Scientist: Which surface of the target, a Uma2 family endonuclease from the Terrabacteria group, does this minibinder cover?

The target sequence is: MAYGKQDAVPGLENGDHLTQVEFHRRYAALGEEIKAELVEGIVHMPSPTRMNHARAHAAIIGWLSFYSAYTSGTELADNATVILDGDNEVQPDVLLRKVEGGSSRVNDEDYVVGPPELIVEIASSSAAYDLYEKRNAYRRNGVQEYMVWTLHENAIHWFRLHEGRYVQVEPDDTGVIRSQVFPGLWLNVPALLRHDLPTVLATLQAGMDAQQRPGPGGPGAAAASTEDAAE

The starting binder is: MSMEVEVDELEYEGETYKVTIGRLRNPDGDVKVVVAVFEGEDNVFFVAFDDPDEVDDDTTLEELLEEGVEQSSKSFVLRFD

This is the structural model for those sequences.
């Protein structure tokens, strides 16, 4: 029998109950194109990506790439492996993390360990998975902000961690959500939902510009060239 | 630094793409980062550069798209210093 070139590592099946350590061992033996997650101790193997997911994913990458480029000390990744705890090893659609001073690190296997500050999930057909089981895993592990784009509803759900609970954040009266953990990271929700990327980026620009303007008594007051600064 | 957003269109291999291009410029006017998103009926790609030596004003939309095909087909990490 030719299978025995190695020591019979069991495969993964959707719905298996595993610890993170055993999941990781089995996953490492699979081909690199296989996607799988462990959420609350249960293995999930996703369906192939559909075009509506791909379009939403690209819009999120466009939005977050500019923020990350403008804001040093941040790192953006898509589909990166994140090890959260003994029941959770995930591959979120998009993450944004602080490189230093945050709650995550990159280990010797080049995986993220610990919660990124922002996770974005794009939910095609099983919004309950992203809005309940993944949400609970992220809340319990300290993911500060968690955003779900539910494609069936075409809606944004933005959760912010507060005293061990997720509080849902609503857009303001102009349709904008502003990240608390990433200053200047503004999202124009209606523009995103209609795939108007230029307007998404214009709103982001306004958010990032607002961080450069010194407030009263701010450290940059001497650099301002306004008439107020001359006084 | 300032961000400049441009919308354009590209015909490539029988498909029309709406292109959204963003440039982040240093105060001296040199480009720091280019990000482009290509949205077609059947395909979507994105590309990002964090090194101005990899892209300049002579880089065509087709060249950006071809890099985006490669970047979008794999797990993607961006870290800007």
């Amino acid at each position: 029998m030719a299978y025995g070139k190695q020591d019979a590592v069991p495969g993964l099946e959707n719905g298996d109950h595993l610890t993170q350590v055993e999941f990781h061992r089995r996953y490492a033996a699979l081909g690199e194109e296989i996607k799988a997650e462990l959420v609350e101790g249960i293995v999930h193997m996703p369906s192939p990506t559909r075009m509506n997911h791909a379009r939403a994913h690209a819009a999120i990458i466009g939005w977050l790439s500019f923020y990350s480029a403008y804001t040093s000390g941040t790192e953006l990744a898509d589909n990166a492996t994140v090890i959260l705890d003994g029941d959770n090893e995930v591959q979120p659609d998009v993450l944004l993390r602080k490189v230093e001073g945050g709650s995550s690190r990159v280990n010797d296997e080049d995986y993220v360990v610990g919660p990124p500050e922002l996770i974005v999930e794009i939910a095609s057909s099983s919004a309950a998975y992203d809005l309940y089981e993944k949400r609970n895993a992220y809340r319990r592990n300290g993911v500060q902000e968690y955003m779900v784009w539910t494609l069936h509803e075409n809606a944004i759900h933005w959760f912010r961690l507060h005293e061990g609970r997720y509080v849902q954040v609503e857009p303001d009266d102009t349709g904008v959500i502003r990240s608390q953990v990433f200053p200047g990271l503004w999202l124009n929700v209606p523009a995103l939902l209609r795939h108007d990327l230029p307007t998404v980026l214009a709103t982001l620009q306004a958010g990032m510009d607002a961080q450069q303007r010194p407030g009263p008594g701010g450290p940059g007051a001497a650099a301002a060239s306004t008439e107020d600064a001359a006084e | 630094m300032s961000m400049e957003v441009e919308v354009d269109e590209l015909e490539y291999e029988g498909e029309t793409y709406k292109v959204t291009i963003g440039r982040l410029r240093n105060p001296d006017g040199d480009v720091k980062v280019v990000v482009a998103v290509f949205e077609g009926e059947d395909n979507v790609f994105f590309v990002a550069f964090d090194d101005p030596d990899e892209v300049d004003d002579d880089t065509t939309l087709e060249e950006l798209l071809e890099e985006g095909v490669e970047q979008s087909s794999k797990s993607f990490v961006l870290r800007f210093d």

Colleague: Its sheet lies across a largely nonpolar face formed by target helices, and its fifth strand pairs with a target strand. The structures and binding effects discussed here are all computed, and none is measured.

Scientist: Take the binder mutations V to W at position 37, E to M at position 41 and F to L at position 80. Harmful or helpful?

Colleague: Very harmful, by prediction. On strand 3, V37 touches target L197; tryptophan also reaches target A58, G62 and L201, possibly crowding the interface. Loop residue 41 keeps its backbone hydrogen bond to target R55, while residue 80 loses target S68. No single mutation can be blamed, and the start remains the working design.

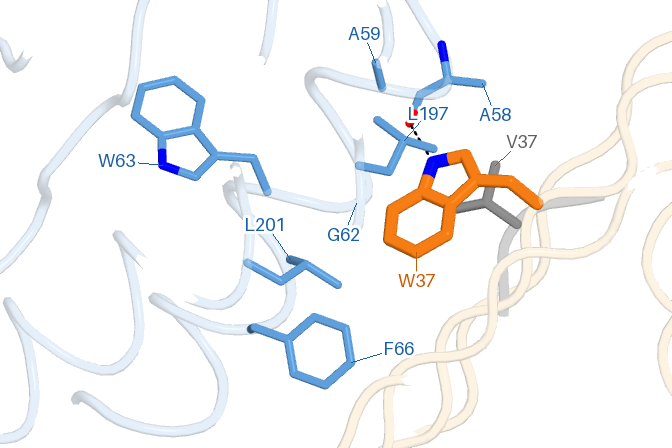
V to W at position 37 near target A58, G62, L197 and L201, with the old side chain gray, the new orange and target residues blue. Dashes in these pictures mark polar contacts in a single prediction; the text counts only contacts that most of the models share.

Scientist: Is binding diminished with K to T at position 18, L to K at position 24 and V to A at position 37?

Colleague: Yes, greatly diminished in the prediction, which finds no reliable placement. Originally, binder L24 rests against target A69 and Y70, binder V37 meets target L197, and binder K18 only grazes the surface. Adding charge at one nonpolar contact while shrinking another may explain it.

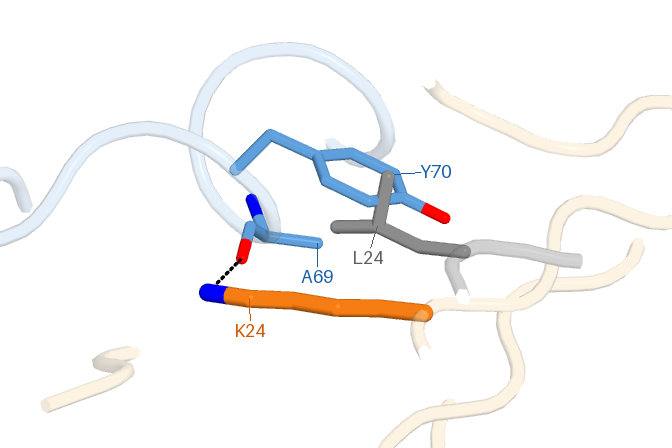
L to K at position 24, with target A69 and Y70.

Scientist: Is a mutant with V to G at position 35, P to L at position 52 and K to R at position 74 worse than the working design?

Colleague: Yes, it's predicted to be worse. Binder V35 covers target S65 and F66; glycine gives up most of that contact and generally suits strands poorly. The loop residues 52 and 74 have little or no contact either way, so I suspect the glycine.

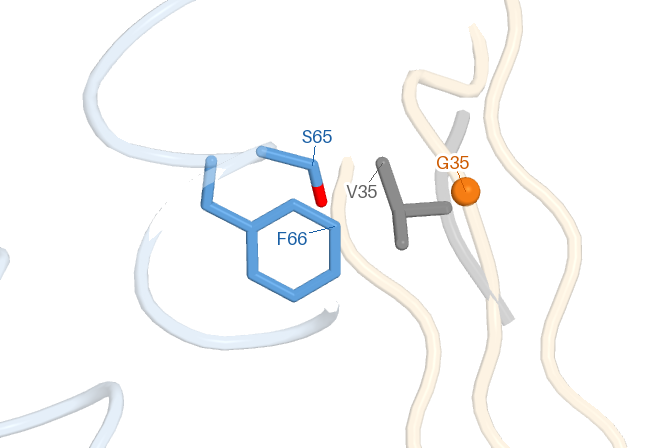
V to G at position 35, with target S65 and F66.

Scientist: Is V to E at position 44 worth synthesizing, going by predicted binding?

Colleague: No, it's expected to bind worse. This strand 4 residue shifts from target R55 to A54, and binder F46 loses target A58. No salt bridge to the arginine appears, so a longer, charged side chain may simply fit poorly.

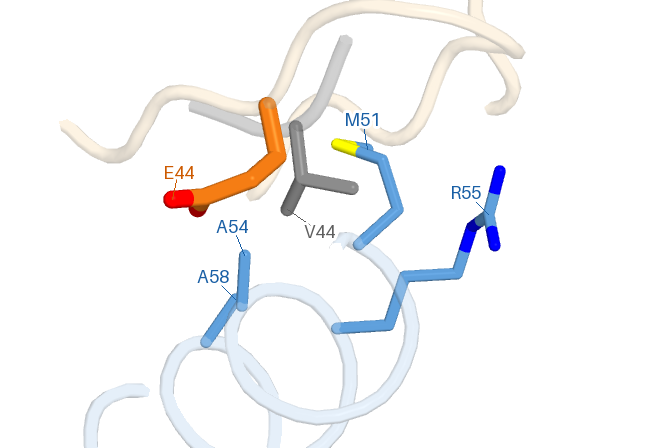
V to E at position 44, with target M51, A54, R55 and A58.

Scientist: Would weaker binding be expected from G to E at position 22?

Colleague: Yes, much weaker binding is predicted. On strand 2, G22 just brushes target F66. The mutant sits differently, with its glutamate hydrogen-bonded to target H44 and near the like charge of target E133. The original arrangement probably cannot accommodate a large, charged group here.

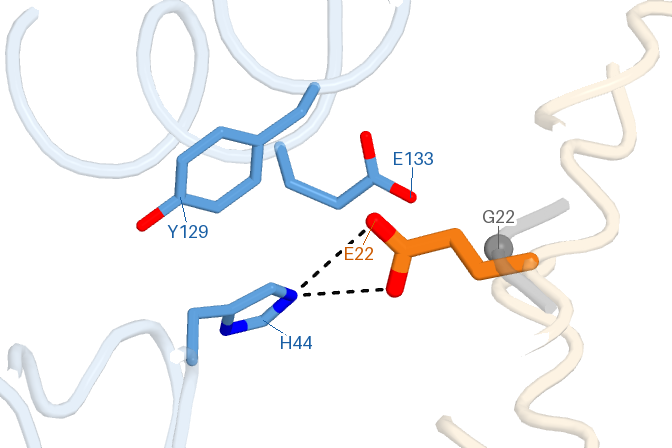
G to E at position 22, with the old binder laid onto the new pose beside target H44, Y129 and E133.

Scientist: K to N at position 32, F to M at position 76 and D to N at position 81: keep or toss?

Colleague: Either. Predicted binding is about the same, so the working design stays. Binder residue 32 loses its hydrogen bond to target A69, and 81 still has no lasting contact. Residue 76 gives up packing against target I61 and D78 but retains its backbone bonds to D78, which may matter more.

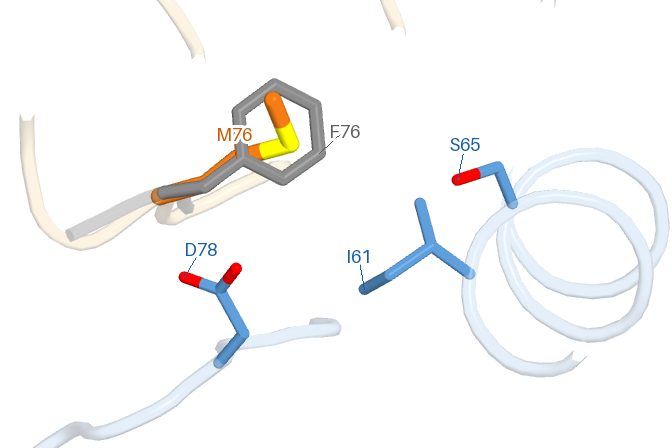
F to M at position 76, with target I61, S65 and D78.

Scientist: Is L to Y at position 24 harmful or helpful?

Colleague: Neither, by prediction, so it isn't carried forward. Tyrosine preserves the contacts with target A69 and Y70 and adds packing and a hydrogen bond to target F66, while binder V5 loses target P198. An aromatic ring seems acceptable here.

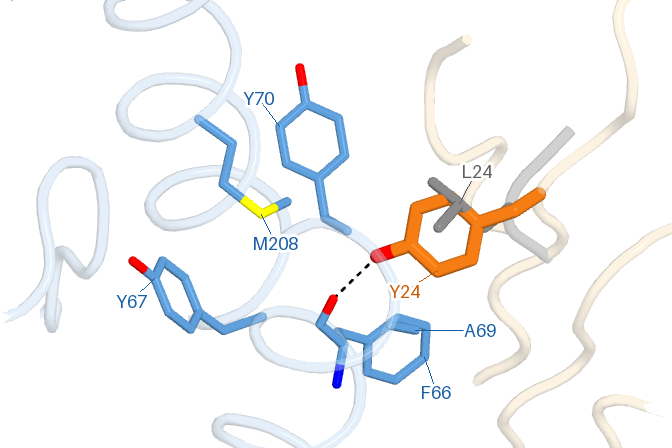
L to Y at position 24, with target F66, A69 and Y70.

Scientist: Is binding diminished by V to A at position 44?

Colleague: No, modelled binding is essentially unchanged, and valine stays. Alanine still meets target R55 and adds A54, while binder K18 and E39 gain hydrogen bonds to target H195. A small side chain apparently suffices.

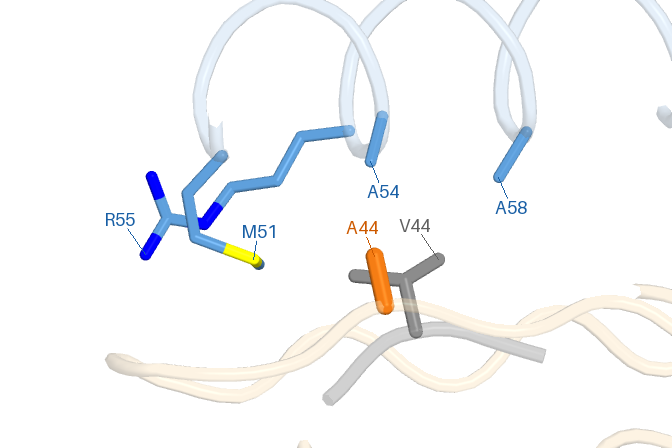
V to A at position 44, with target A54 and R55.

Scientist: Is the mutant with V to I at position 5 worse than the working design?

Colleague: No, it's predicted to be better, and becomes the working design. On strand 1, valine touches target P198 and L201, whereas isoleucine keeps only L201. Binder M1 and G40 also lose contacts. The extra carbon may fit the nonpolar helix surface better, but the contacts don't explain the gain.

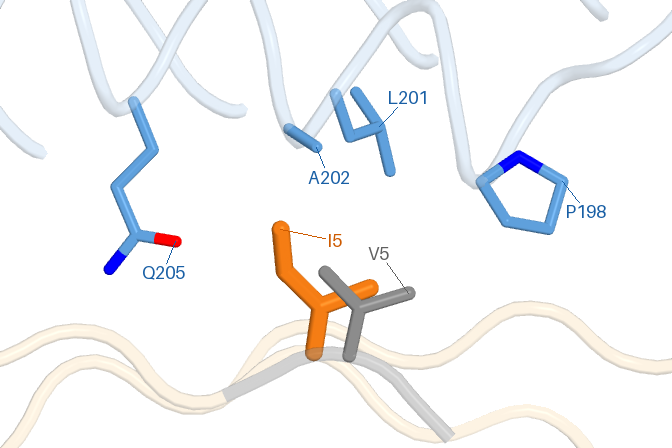
V to I at position 5, with target P198, L201 and A202.

Scientist: Is it worth synthesizing a mutant with T to H at position 20, N to D at position 43 and F to P at position 46?

Colleague: No, it's expected to bind far worse, and no dependable complex emerges. Beforehand, binder T20 lies against target L197 and P198, binder F46 against target H57, A58 and I61, and binder N43 skims target M51. Without new contacts to compare, their effects can't be separated.

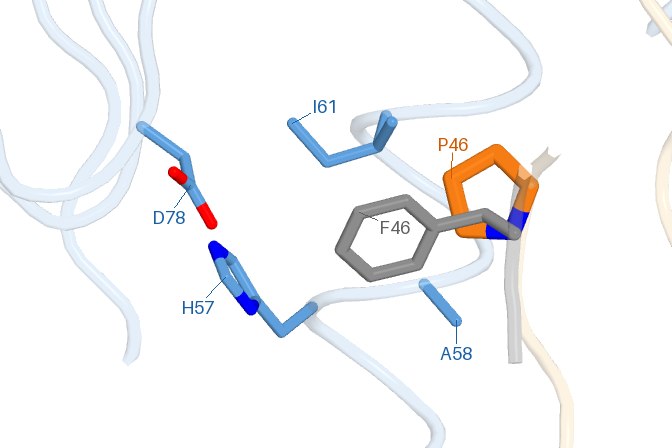
F to P at position 46, with target H57, A58 and I61.

Scientist: Would weaker binding be predicted with S to K at position 2, M to L at position 3 and F to P at position 46?

Colleague: No, better binding is predicted, and all three join the working design. Binder K2 only grazes target Q205. Residue 3 keeps target F66 and its backbone bond to Q205, trading Y70 for packing against Q205 and M208. Proline retains only target I61, while binder I5 picks up target P198 and A202. Strand 1 may sit better, though no mutation is isolated. Proline at 46 is evidently tolerable in this combination.

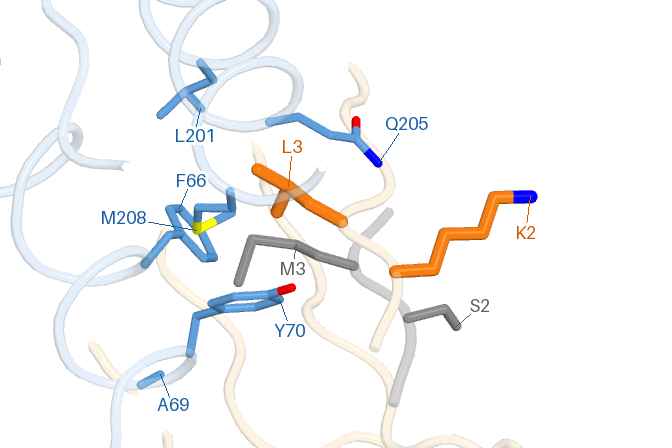
M to L at position 3 and S to K at position 2, with target F66, Y70, Q205 and M208.

Scientist: L to K at position 24, by itself: keep or toss?

Colleague: Toss; computed binding worsens sharply. Lysine still touches target Y70 but replaces packing against target A69 with a hydrogen bond to its backbone. Binder I5 also loses target P198 and A202. Since leucine and tyrosine both suit this patch, partly burying a charge is the likely cost.

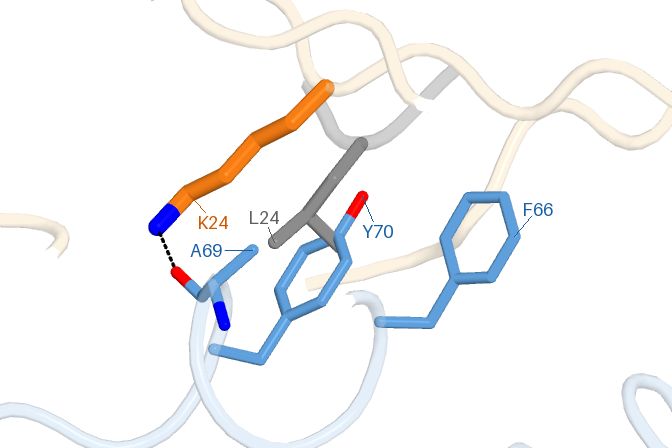
L to K at position 24, with target F66, A69 and Y70.

Scientist: Is T to H at position 20 harmful or helpful alone?

Colleague: Very harmful, the prediction suggests. Threonine on strand 2 meets target L197 and P198; histidine keeps only L197, and binder I5, V33 and E41 lose contacts. The ring may be too bulky, which could also help explain the earlier mutant containing it.

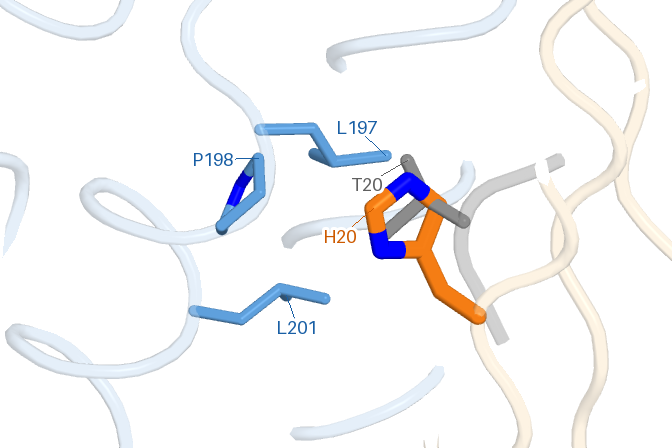
T to H at position 20, with target L197, P198 and L201.

Scientist: Is binding diminished by V to I at position 44?

Colleague: Yes, predicted binding is greatly diminished. Isoleucine retains target M51, A54 and R55 and adds A58, yet binder D81 loses its backbone bond to target S72. With alanine tolerated and glutamate unfavorable earlier, I infer little room for anything beyond valine.

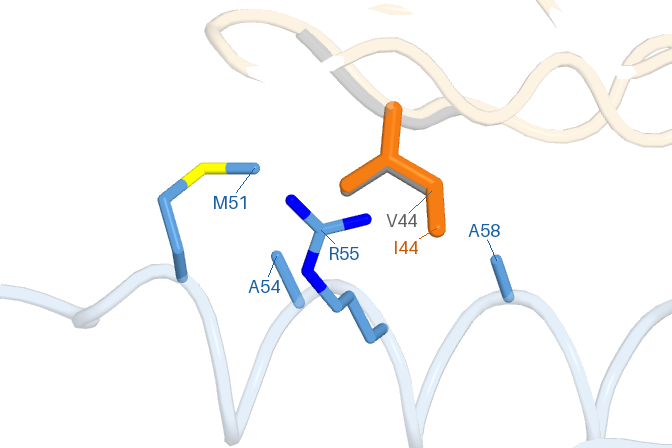
V to I at position 44, with target M51, A54, R55 and A58.

Scientist: Is the mutant with E to Q at position 39 worse than the working design?

Colleague: Yes, far worse as modelled. On strand 3, glutamate has no persistent contact, and glutamine merely brushes target H195. Elsewhere, binder L3, I5 and V33 lose some packing. A negative charge is removed, but the local contacts don't explain so large an effect.

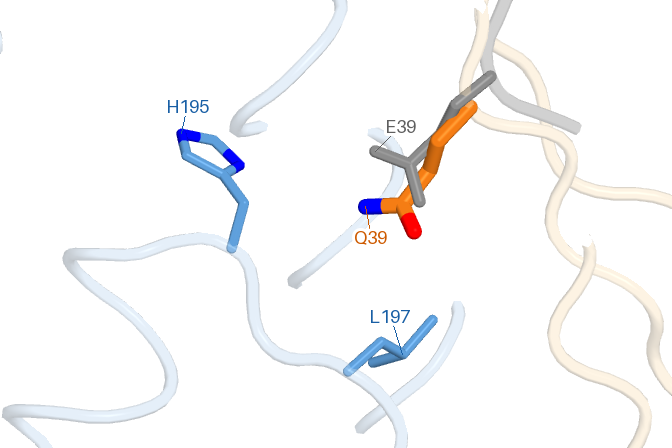
E to Q at position 39, with target H195 and L197.

Scientist: Is S to Y at position 75 worth synthesizing, judging by expected binding?

Colleague: No, it's predicted to bind worse. The loop serine scarcely reaches target D78. Tyrosine settles against target N79, but binder F80 loses its backbone pairing with target T74. The new contact may come at the expense of strand alignment.

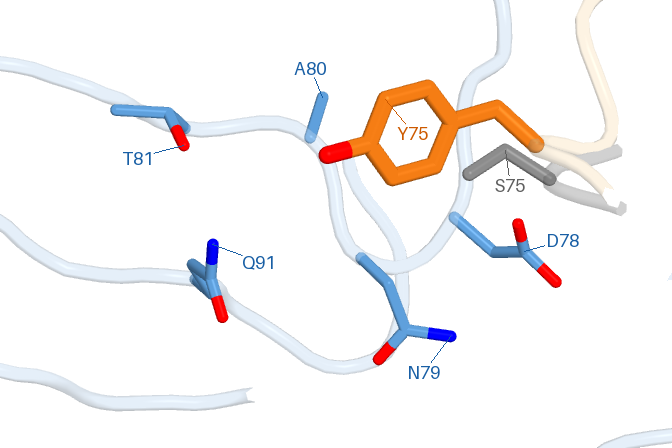
S to Y at position 75, with target D78 and N79.

Scientist: Which design comes out best overall?

Colleague: The one carrying S to K at position 2, M to L at position 3, V to I at position 5 and F to P at position 46. It is predicted to bind far better than the start, with a confidently modelled interface.

Its sequence is: MKLEIEVDELEYEGETYKVTIGRLRNPDGDVKVVVAVFEGEDNVFPVAFDDPDEVDDDTTLEELLEEGVEQSSKSFVLRFD

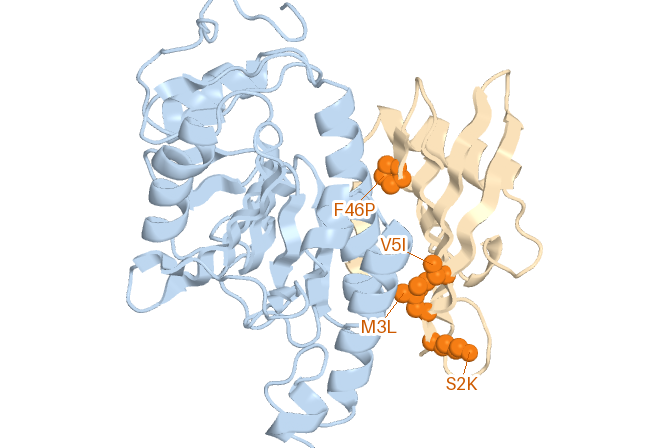
The whole final complex, with the target pale blue, the binder pale orange and side chains that differ from the start as orange spheres.

Scientist: So what does this target want from a binder?

Colleague: The predictions favor nonpolar side chains sized to their sites. On strand 1, that means isoleucine at 5 against target P198, L201 and A202, with leucine at 3, favored as part of a combination, against target F66 and M208. Binder position 24 suits leucine or tyrosine. Small residues are favored at the other helix contacts: threonine at 20, glycine at 22, valine or alanine at 44, and probably valine at 35 and 37. Along binder positions 76 to 80, the pairing of backbones appears worth preserving.

They disfavor charge at binder positions 22, 24 and 44, added bulk at 20, 44 and 75, and glutamine in place of glutamate at 39. Touching more of the target does not by itself improve predicted binding.